# Substitutions in a minibinder against shikimate kinase

The target was shikimate kinase from Actinomycetes.

Target sequence: MAEAGPVVVLVGPPAAGKTRLGRRVARILGVDFLDTDAMVTSRYGPIPTLFATEGEASFREKERAAVTEALATSGVVALGGGAVINPDTRADLRAHRVALISISPEAVAPRLDSARRPLLAGGMESWVALVEARTGWYAEVASATFDTSTTPLDTVAEDIATWIKSEAA

Starting minibinder sequence: SKFEGFILTDEELDAAVQRNLRLAREHAAAGRPDEARDSREEAESAKRRNRYAKIVHAIYSARGEEVPESFREFFLFPN

Modelled complex:
Amino acid sequence: MAEAGPVVVLVGPPAAGKTRLGRRVARILGVDFLDTDAMVTSRYGPIPTLFATEGEASFREKERAAVTEALATSGVVALGGGAVINPDTRADLRAHRVALISISPEAVAPRLDSARRPLLAGGMESWVALVEARTGWYAEVASATFDTSTTPLDTVAEDIATWIKSEAA
Amino acid sequence: SKFEGFILTDEELDAAVQRNLRLAREHAAAGRPDEARDSREEAESAKRRNRYAKIVHAIYSARGEEVPESFREFFLFPN
């Protein structure tokens, strides 16, 4: 049975490196790269403005629509960090090869650092809470997990590409 | 508000931008073009996130509301 859809779908918390990894994996495999947050931005403008003017529910509807469209394309697809909130998205992902991109709080801290550590303590707390709220959903959809905490992105991208090629059927 | 604490001053933003531009130059000189691109993109992303954080804060403040916590991921974190 021929399956239409991405060669791999990347999920995971914000700041884990999904977009940077997805670009690298797509280059290694010679395929296109698509990011669902970029799809929403391209069509509707900046997500923060959309969220503020139309509300979270409107954004989540547009996010869901972008995911549905992205899962019908070929190539590498990265989902926005909150895409897995939607149970229909989680159900759709069961038919796809899903790589969970993980990162430790210690490794993500420099990516949150904007030169003011006291304010970023609140940012780290927010990041941890967000990941904890979603960790079960990430685990539910993942076919495999790849960690960016200490392994260079090029190496992680090669590992993902190798995994995809070894599972090609 | 707690959200207001995530908005960088102009000086803080400029420091973050210049740090990333310096990293981009270092990566390019070391023959690491993907890392150089990533650093340049982060410098631009930091500017956009801070601008949008200010706009969103102003919108919610005008309505007497707090910015929802789930919304923070679009201001604080690269995707």

Every structure and binding outcome described here was predicted by computation, and none was measured.

## 1. Glu35Asp

Glu35Asp in the binder was predicted to strengthen binding to the target relative to the starting design. Glu35, in the binder's second helix, had lain close to the like-charged Asp154 of the target. Aspartate remained near Asp154, but it also formed a salt bridge with target Arg24. Shortening the side chain by a methylene group probably placed the same negative charge where the arginine could better compensate for it. This variant became the running best.

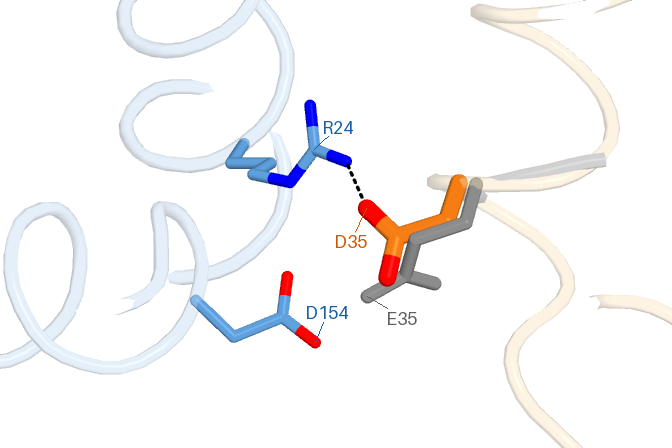
Glu35Asp beside target Arg24 and Asp154, with the old side chain in gray, the new one in orange and target residues in blue. Each close-up shows one of several predicted models, with close polar atoms joined by dashes; the text goes by what most predictions agree on, which may be fewer bonds.

## 2. Phe77Ala

Phe77Ala tied with the running best in predicted binding. In the binder's C-terminal loop, Phe77 had rested against target Pro14, Leu112, Ser126 and Trp127, whereas alanine reached only Ala15. Binder Pro78 also lost its packing against target Ala15 and Arg111. Elsewhere, binder Arg19 gained a hydrogen bond to the backbone of target Ser114 and contact with Arg116, while binder Arg37 settled against target Arg23. These gains may have offset the loss of the ring. The substitution was not carried forward.

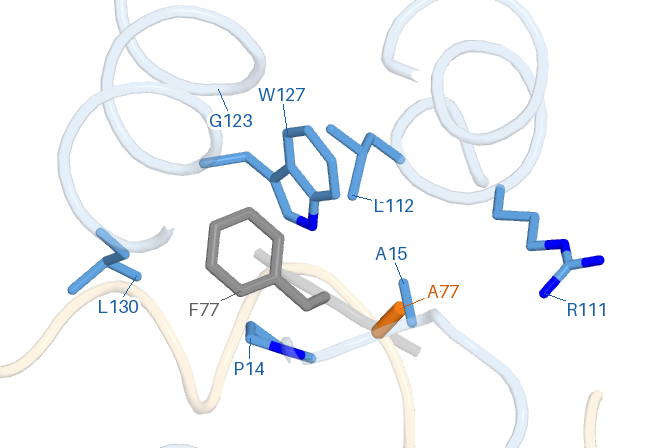
Phe77Ala among target residues including Pro14, Ala15, Leu112 and Trp127.

## 3. Asn79Asp

With Asn79Asp in place, the target was predicted to be engaged about as well as by the running best. The binder's terminal asparagine had only grazed target Thr19 and Arg20, while aspartate lay against Thr19 and hydrogen-bonded to it. However, binder Asp34 lost its packing against target Arg24, and binder Asp38 its salt bridge with target Arg23. A local gain thus appeared to be cancelled along the second helix, and Asn79 was retained.

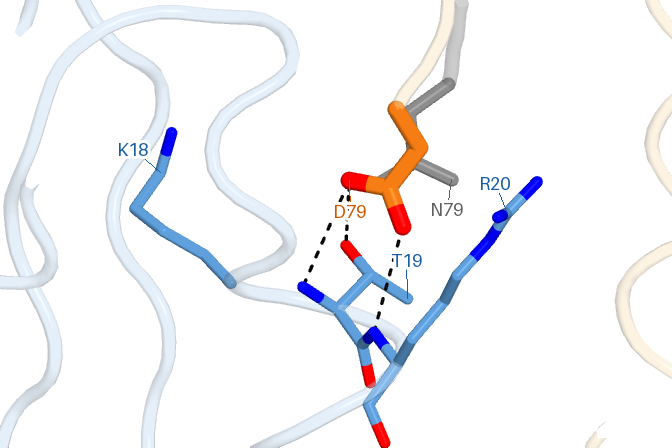
Asn79Asp with target Lys18, Thr19 and Arg20.

## 4. Asn50Gln

Asn50Gln in the binder weakened predicted binding to the target. Neither amide made a consistent target contact from this position in the second helix, and the only change elsewhere was a new hydrogen bond from binder Arg19 to the backbone of target Ser114. The contacts did not explain the result, and the variant was set aside.

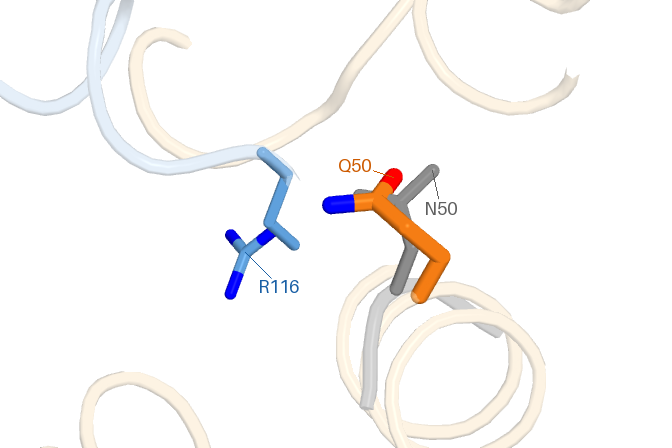
Asn50Gln shown with target Arg116.

## 5. Gly5Asn

Comparing Gly5Asn with the running best gave a tie in computed binding. Gly5, in the binder's N-terminal loop, had brushed target Leu119, and asparagine found no lasting partner. The salt bridge from binder Glu42 to target Arg20 disappeared, as did the hydrogen bond from binder Arg72 to target Ser126, which suggested that neither was essential. The running best was unchanged.

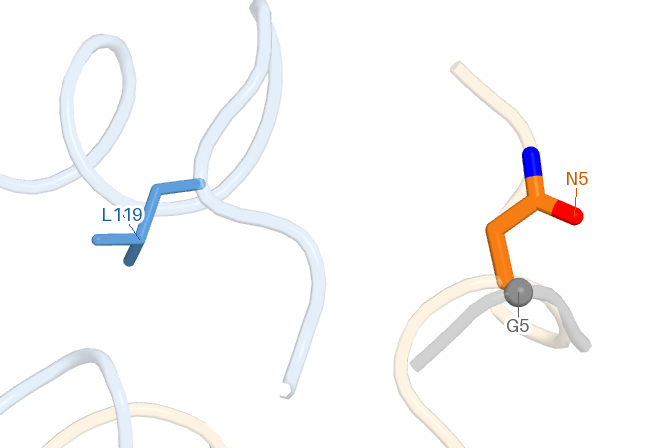
Gly5Asn shown with target Leu119.

## 6. Gly5Ser

With Gly5Ser in place, modelled engagement of the target was about equal to that of the running best. The marginal contact with target Leu119 gave way to a backbone hydrogen bond with target Arg117. A bond made by a flexible loop often replaces one to water, which could explain the lack of net benefit. Glycine was kept.

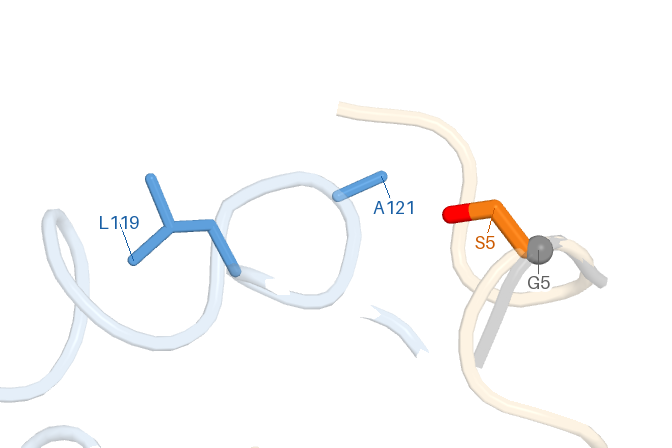
Gly5Ser with target Leu119 and Ala121.

## 7. Glu41Asp

Glu41Asp in the binder left predicted binding essentially as it was. Both acids formed a salt bridge from the second helix to target Arg23, although the neighbouring binder Glu42 lost its bridge to target Arg20. The long, flexible side chain of Arg23 could presumably accommodate either length. In contrast to position 35, shortening the acid brought no new partner, and the substitution was not adopted.

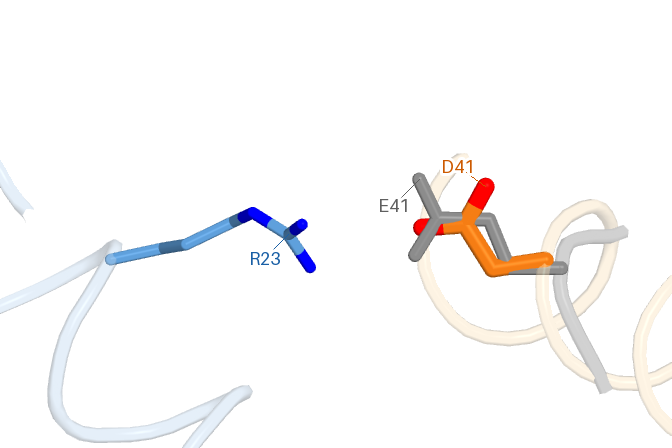
Glu41Asp beside target Arg23.

## 8. Phe71Leu

Between Phe71Leu and the running best, the advantage in predicted binding went to the variant. Phe71, in the binder's third helix, had contacted target Phe51 and Ala52, whereas leucine sat against Pro48 and Phe51. The smaller, branched side chain preserved hydrophobic character and may have fitted this surface more comfortably than a rigid ring.

Other contacts shifted as well. Binder Glu69 replaced Arg72 as the hydrogen-bond partner of target Ser126, binder Phe77 drew away from that serine, and binder Pro78 lost its packing against target Ala15. The benefit could therefore have involved more than local fit. Glu35Asp/Phe71Leu became the running best.

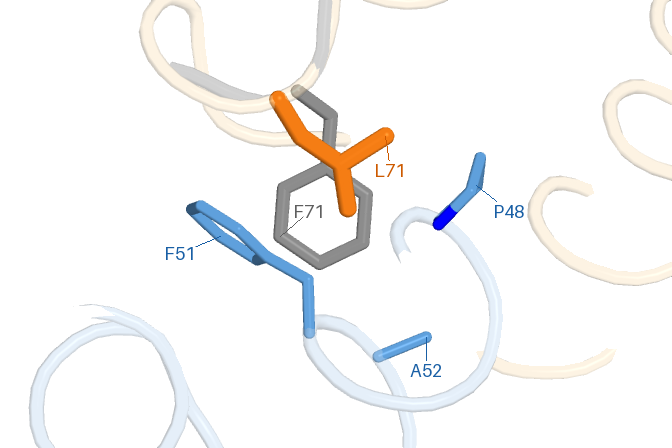
Phe71Leu with target Pro48, Phe51 and Ala52.

## 9. Phe74Ala

With Phe74Ala in place, the target was predicted to be engaged less well than by the running best. From the binder's third helix, Phe74 had reached a hydrophobic cluster formed by target Ile47, Phe51 and Phe59. Alanine scarcely reached Ile47 and probably left the cluster poorly covered. Binder Glu12 gained packing against target Arg117 and binder Pro78 a backbone hydrogen bond with target Ala15, but binder Arg19 also approached the like-charged target Arg116. Phe74 was retained.

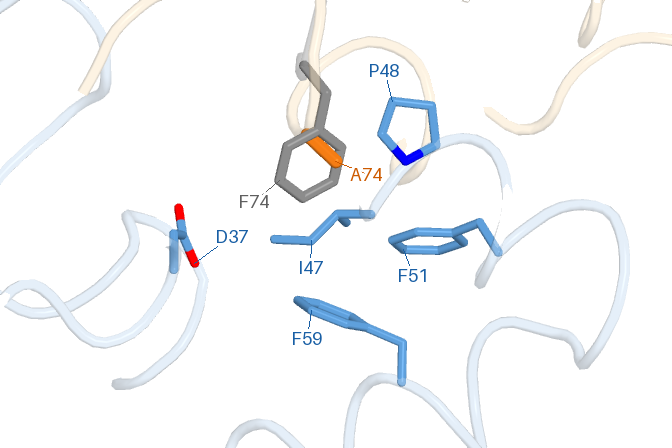
Phe74Ala with target Asp37, Ile47, Pro48, Phe51 and Phe59.

## 10. Gly5Asn in the Leu71 background

Gly5Asn, now set against a running best that contained Leu71, again produced a tie in predicted binding. This time the faint contact with target Leu119 was replaced by a backbone hydrogen bond to target Arg117, as it had been with serine. Since the outcome was similar with or without that bond, it seemed to contribute little. Gly5 remained.

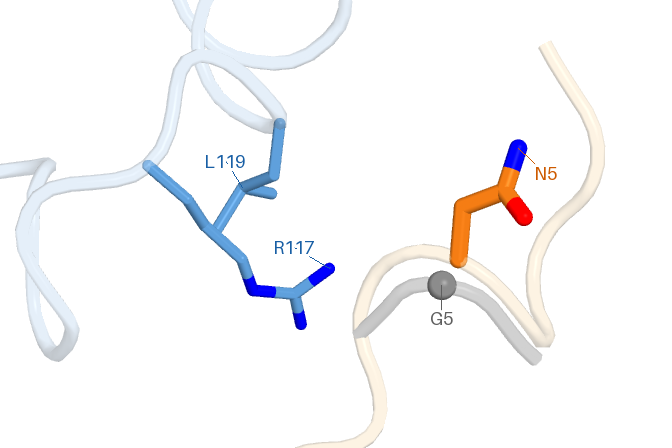
Gly5Asn with target Arg117 and Leu119.

## 11. Arg63Trp

For Arg63Trp against the running best, the computed binding advantage lay with the running best. Arg63, in the binder's second helix, had donated a hydrogen bond to the backbone of target Ala52, which tryptophan only skimmed. At target Gly123, binder Phe6 gained contact while binder Leu76 lost it. A bulky, rigid indole was probably a poor match for a site that had accepted a flexible polar side chain. The substitution was discarded.

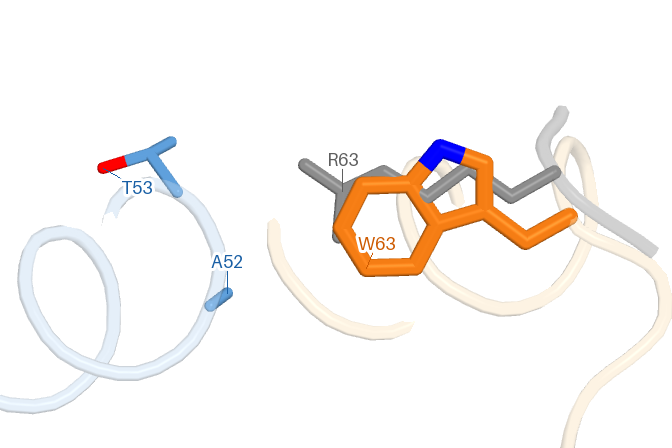
Arg63Trp beside target Ala52 and Thr53.

## 12. Leu8Trp

With Leu8Trp in place, the binder was expected to engage the target about as well as the running best did. Leu8, in its N-terminal loop, had leaned on target Ala115, and tryptophan lay against target Asp113 instead. The larger side chain exchanged partners along a target loop, apparently without finding a pocket that rewarded its size. Leucine was kept.

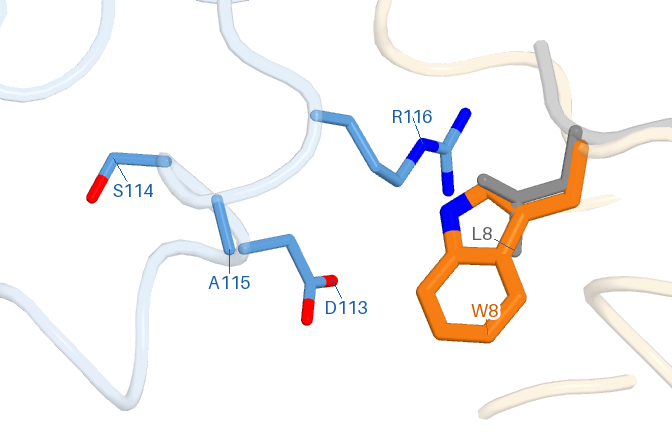
Leu8Trp with target Asp113, Ser114, Ala115 and Arg116.

## 13. Glu73Leu

Glu73Leu in the binder made no clear difference to predicted binding. Glu73, in the third helix, had combined packing against target Leu130 with a salt bridge to Arg134. Leucine gave up the bridge, kept the Leu130 contact and added target Ser126, while binder Arg49 formed a salt bridge with target Asp113. The exchanges may have roughly balanced, and Glu73 stayed in the running best.

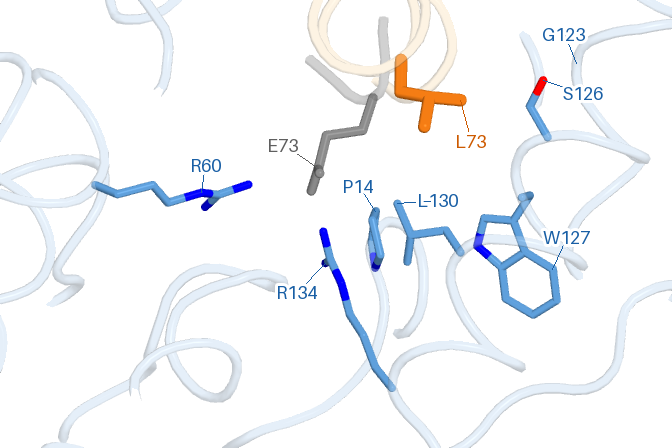
Glu73Leu among target residues including Ser126, Leu130 and Arg134.

## 14. Phe77Ala in the Leu71 background

When Phe77Ala was compared with the current running best, predicted binding favored the variant. The ring had contacted target Pro14, Ala15, Leu112 and Trp127, of which alanine kept only Ala15. However, binder Leu76 now packed against target Trp127, and binder Phe6 against target Gly123. Removing the ring may have allowed these other hydrophobic residues to settle onto the target.

The same substitution had been neutral in variant 2, whose background differed only in having Phe71. Its benefit therefore appeared to depend on Leu71, perhaps through a change in how the third helix was seated. Phe77Ala was added to the running best.

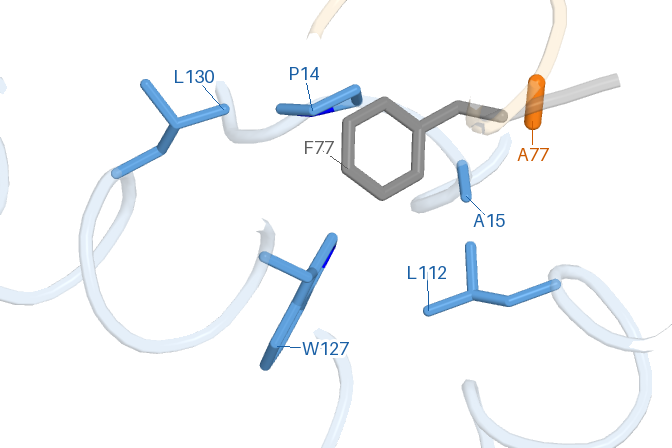
Phe77Ala with target Pro14, Ala15, Leu112, Trp127 and Leu130.

## 15. Arg63Met

With Arg63Met in place, predicted engagement of the target roughly matched that of the running best. Methionine lost the hydrogen bond to the backbone of target Ala52 and made no persistent contact of its own. That bond thus seemed dispensable, and the penalty for tryptophan more likely reflected bulk or shape, although the two variants had different backgrounds. Arg63 was retained.

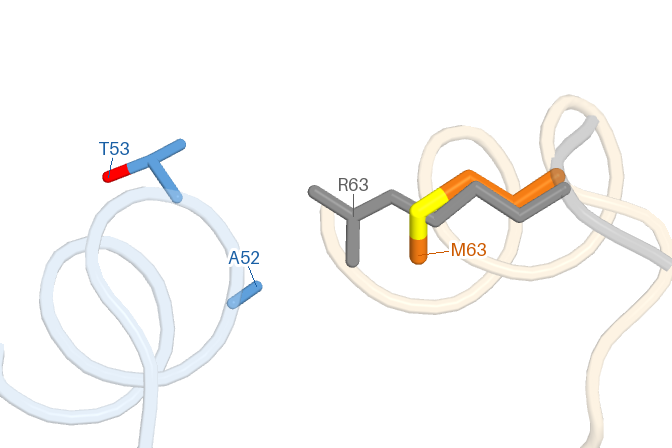
Arg63Met beside target Ala52 and Thr53.

## The final design and what the predictions favored

The best design overall carried Glu35Asp/Phe71Leu/Phe77Ala. It ranked far above the starting design in predicted binding, and its interface was modelled with confidence.

Final minibinder sequence: SKFEGFILTDEELDAAVQRNLRLAREHAAAGRPDDARDSREEAESAKRRNRYAKIVHAIYSARGEEVPESLREFFLAPN

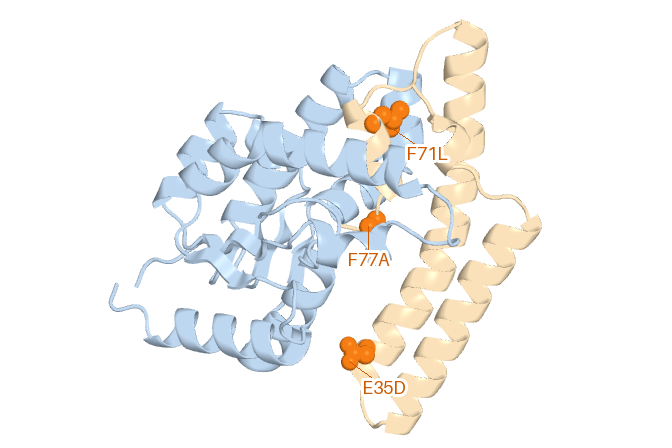
The final complex, with the target in pale blue, the binder in pale orange and the side chains that differ from the start as orange spheres.

The predictions favored acidic residues on the binder's second helix, facing the target's arginine-rich helix. Binder Asp34 paired with target Arg27, binder Asp35 and Asp38 with target Arg24, and binder Glu41 with target Arg23. Aspartate was preferred to glutamate at position 35, whereas either served at position 41.

They also favored hydrophobic cover for the target surface around Ile47, Pro48, Phe51, Ala52 and Phe59. Here the binder did best with the large ring of Phe74 and the smaller Leu71, alongside Tyr52, Val56, Ile59, Tyr60 and Phe75, which made contact but were not varied. Once Leu71 was present, a small side chain was preferred at binder position 77, with Leu76 lying against target Trp127.

Binder positions 5, 8, 73 and 79 tolerated the alternatives tried without gaining from them, as did position 63 with methionine, and an added hydrogen bond did not by itself signal an improvement. The changes that the predictions argued against were truncating Phe74, placing a bulky tryptophan at position 63 and, for reasons the contacts did not reveal, lengthening Asn50 to glutamine.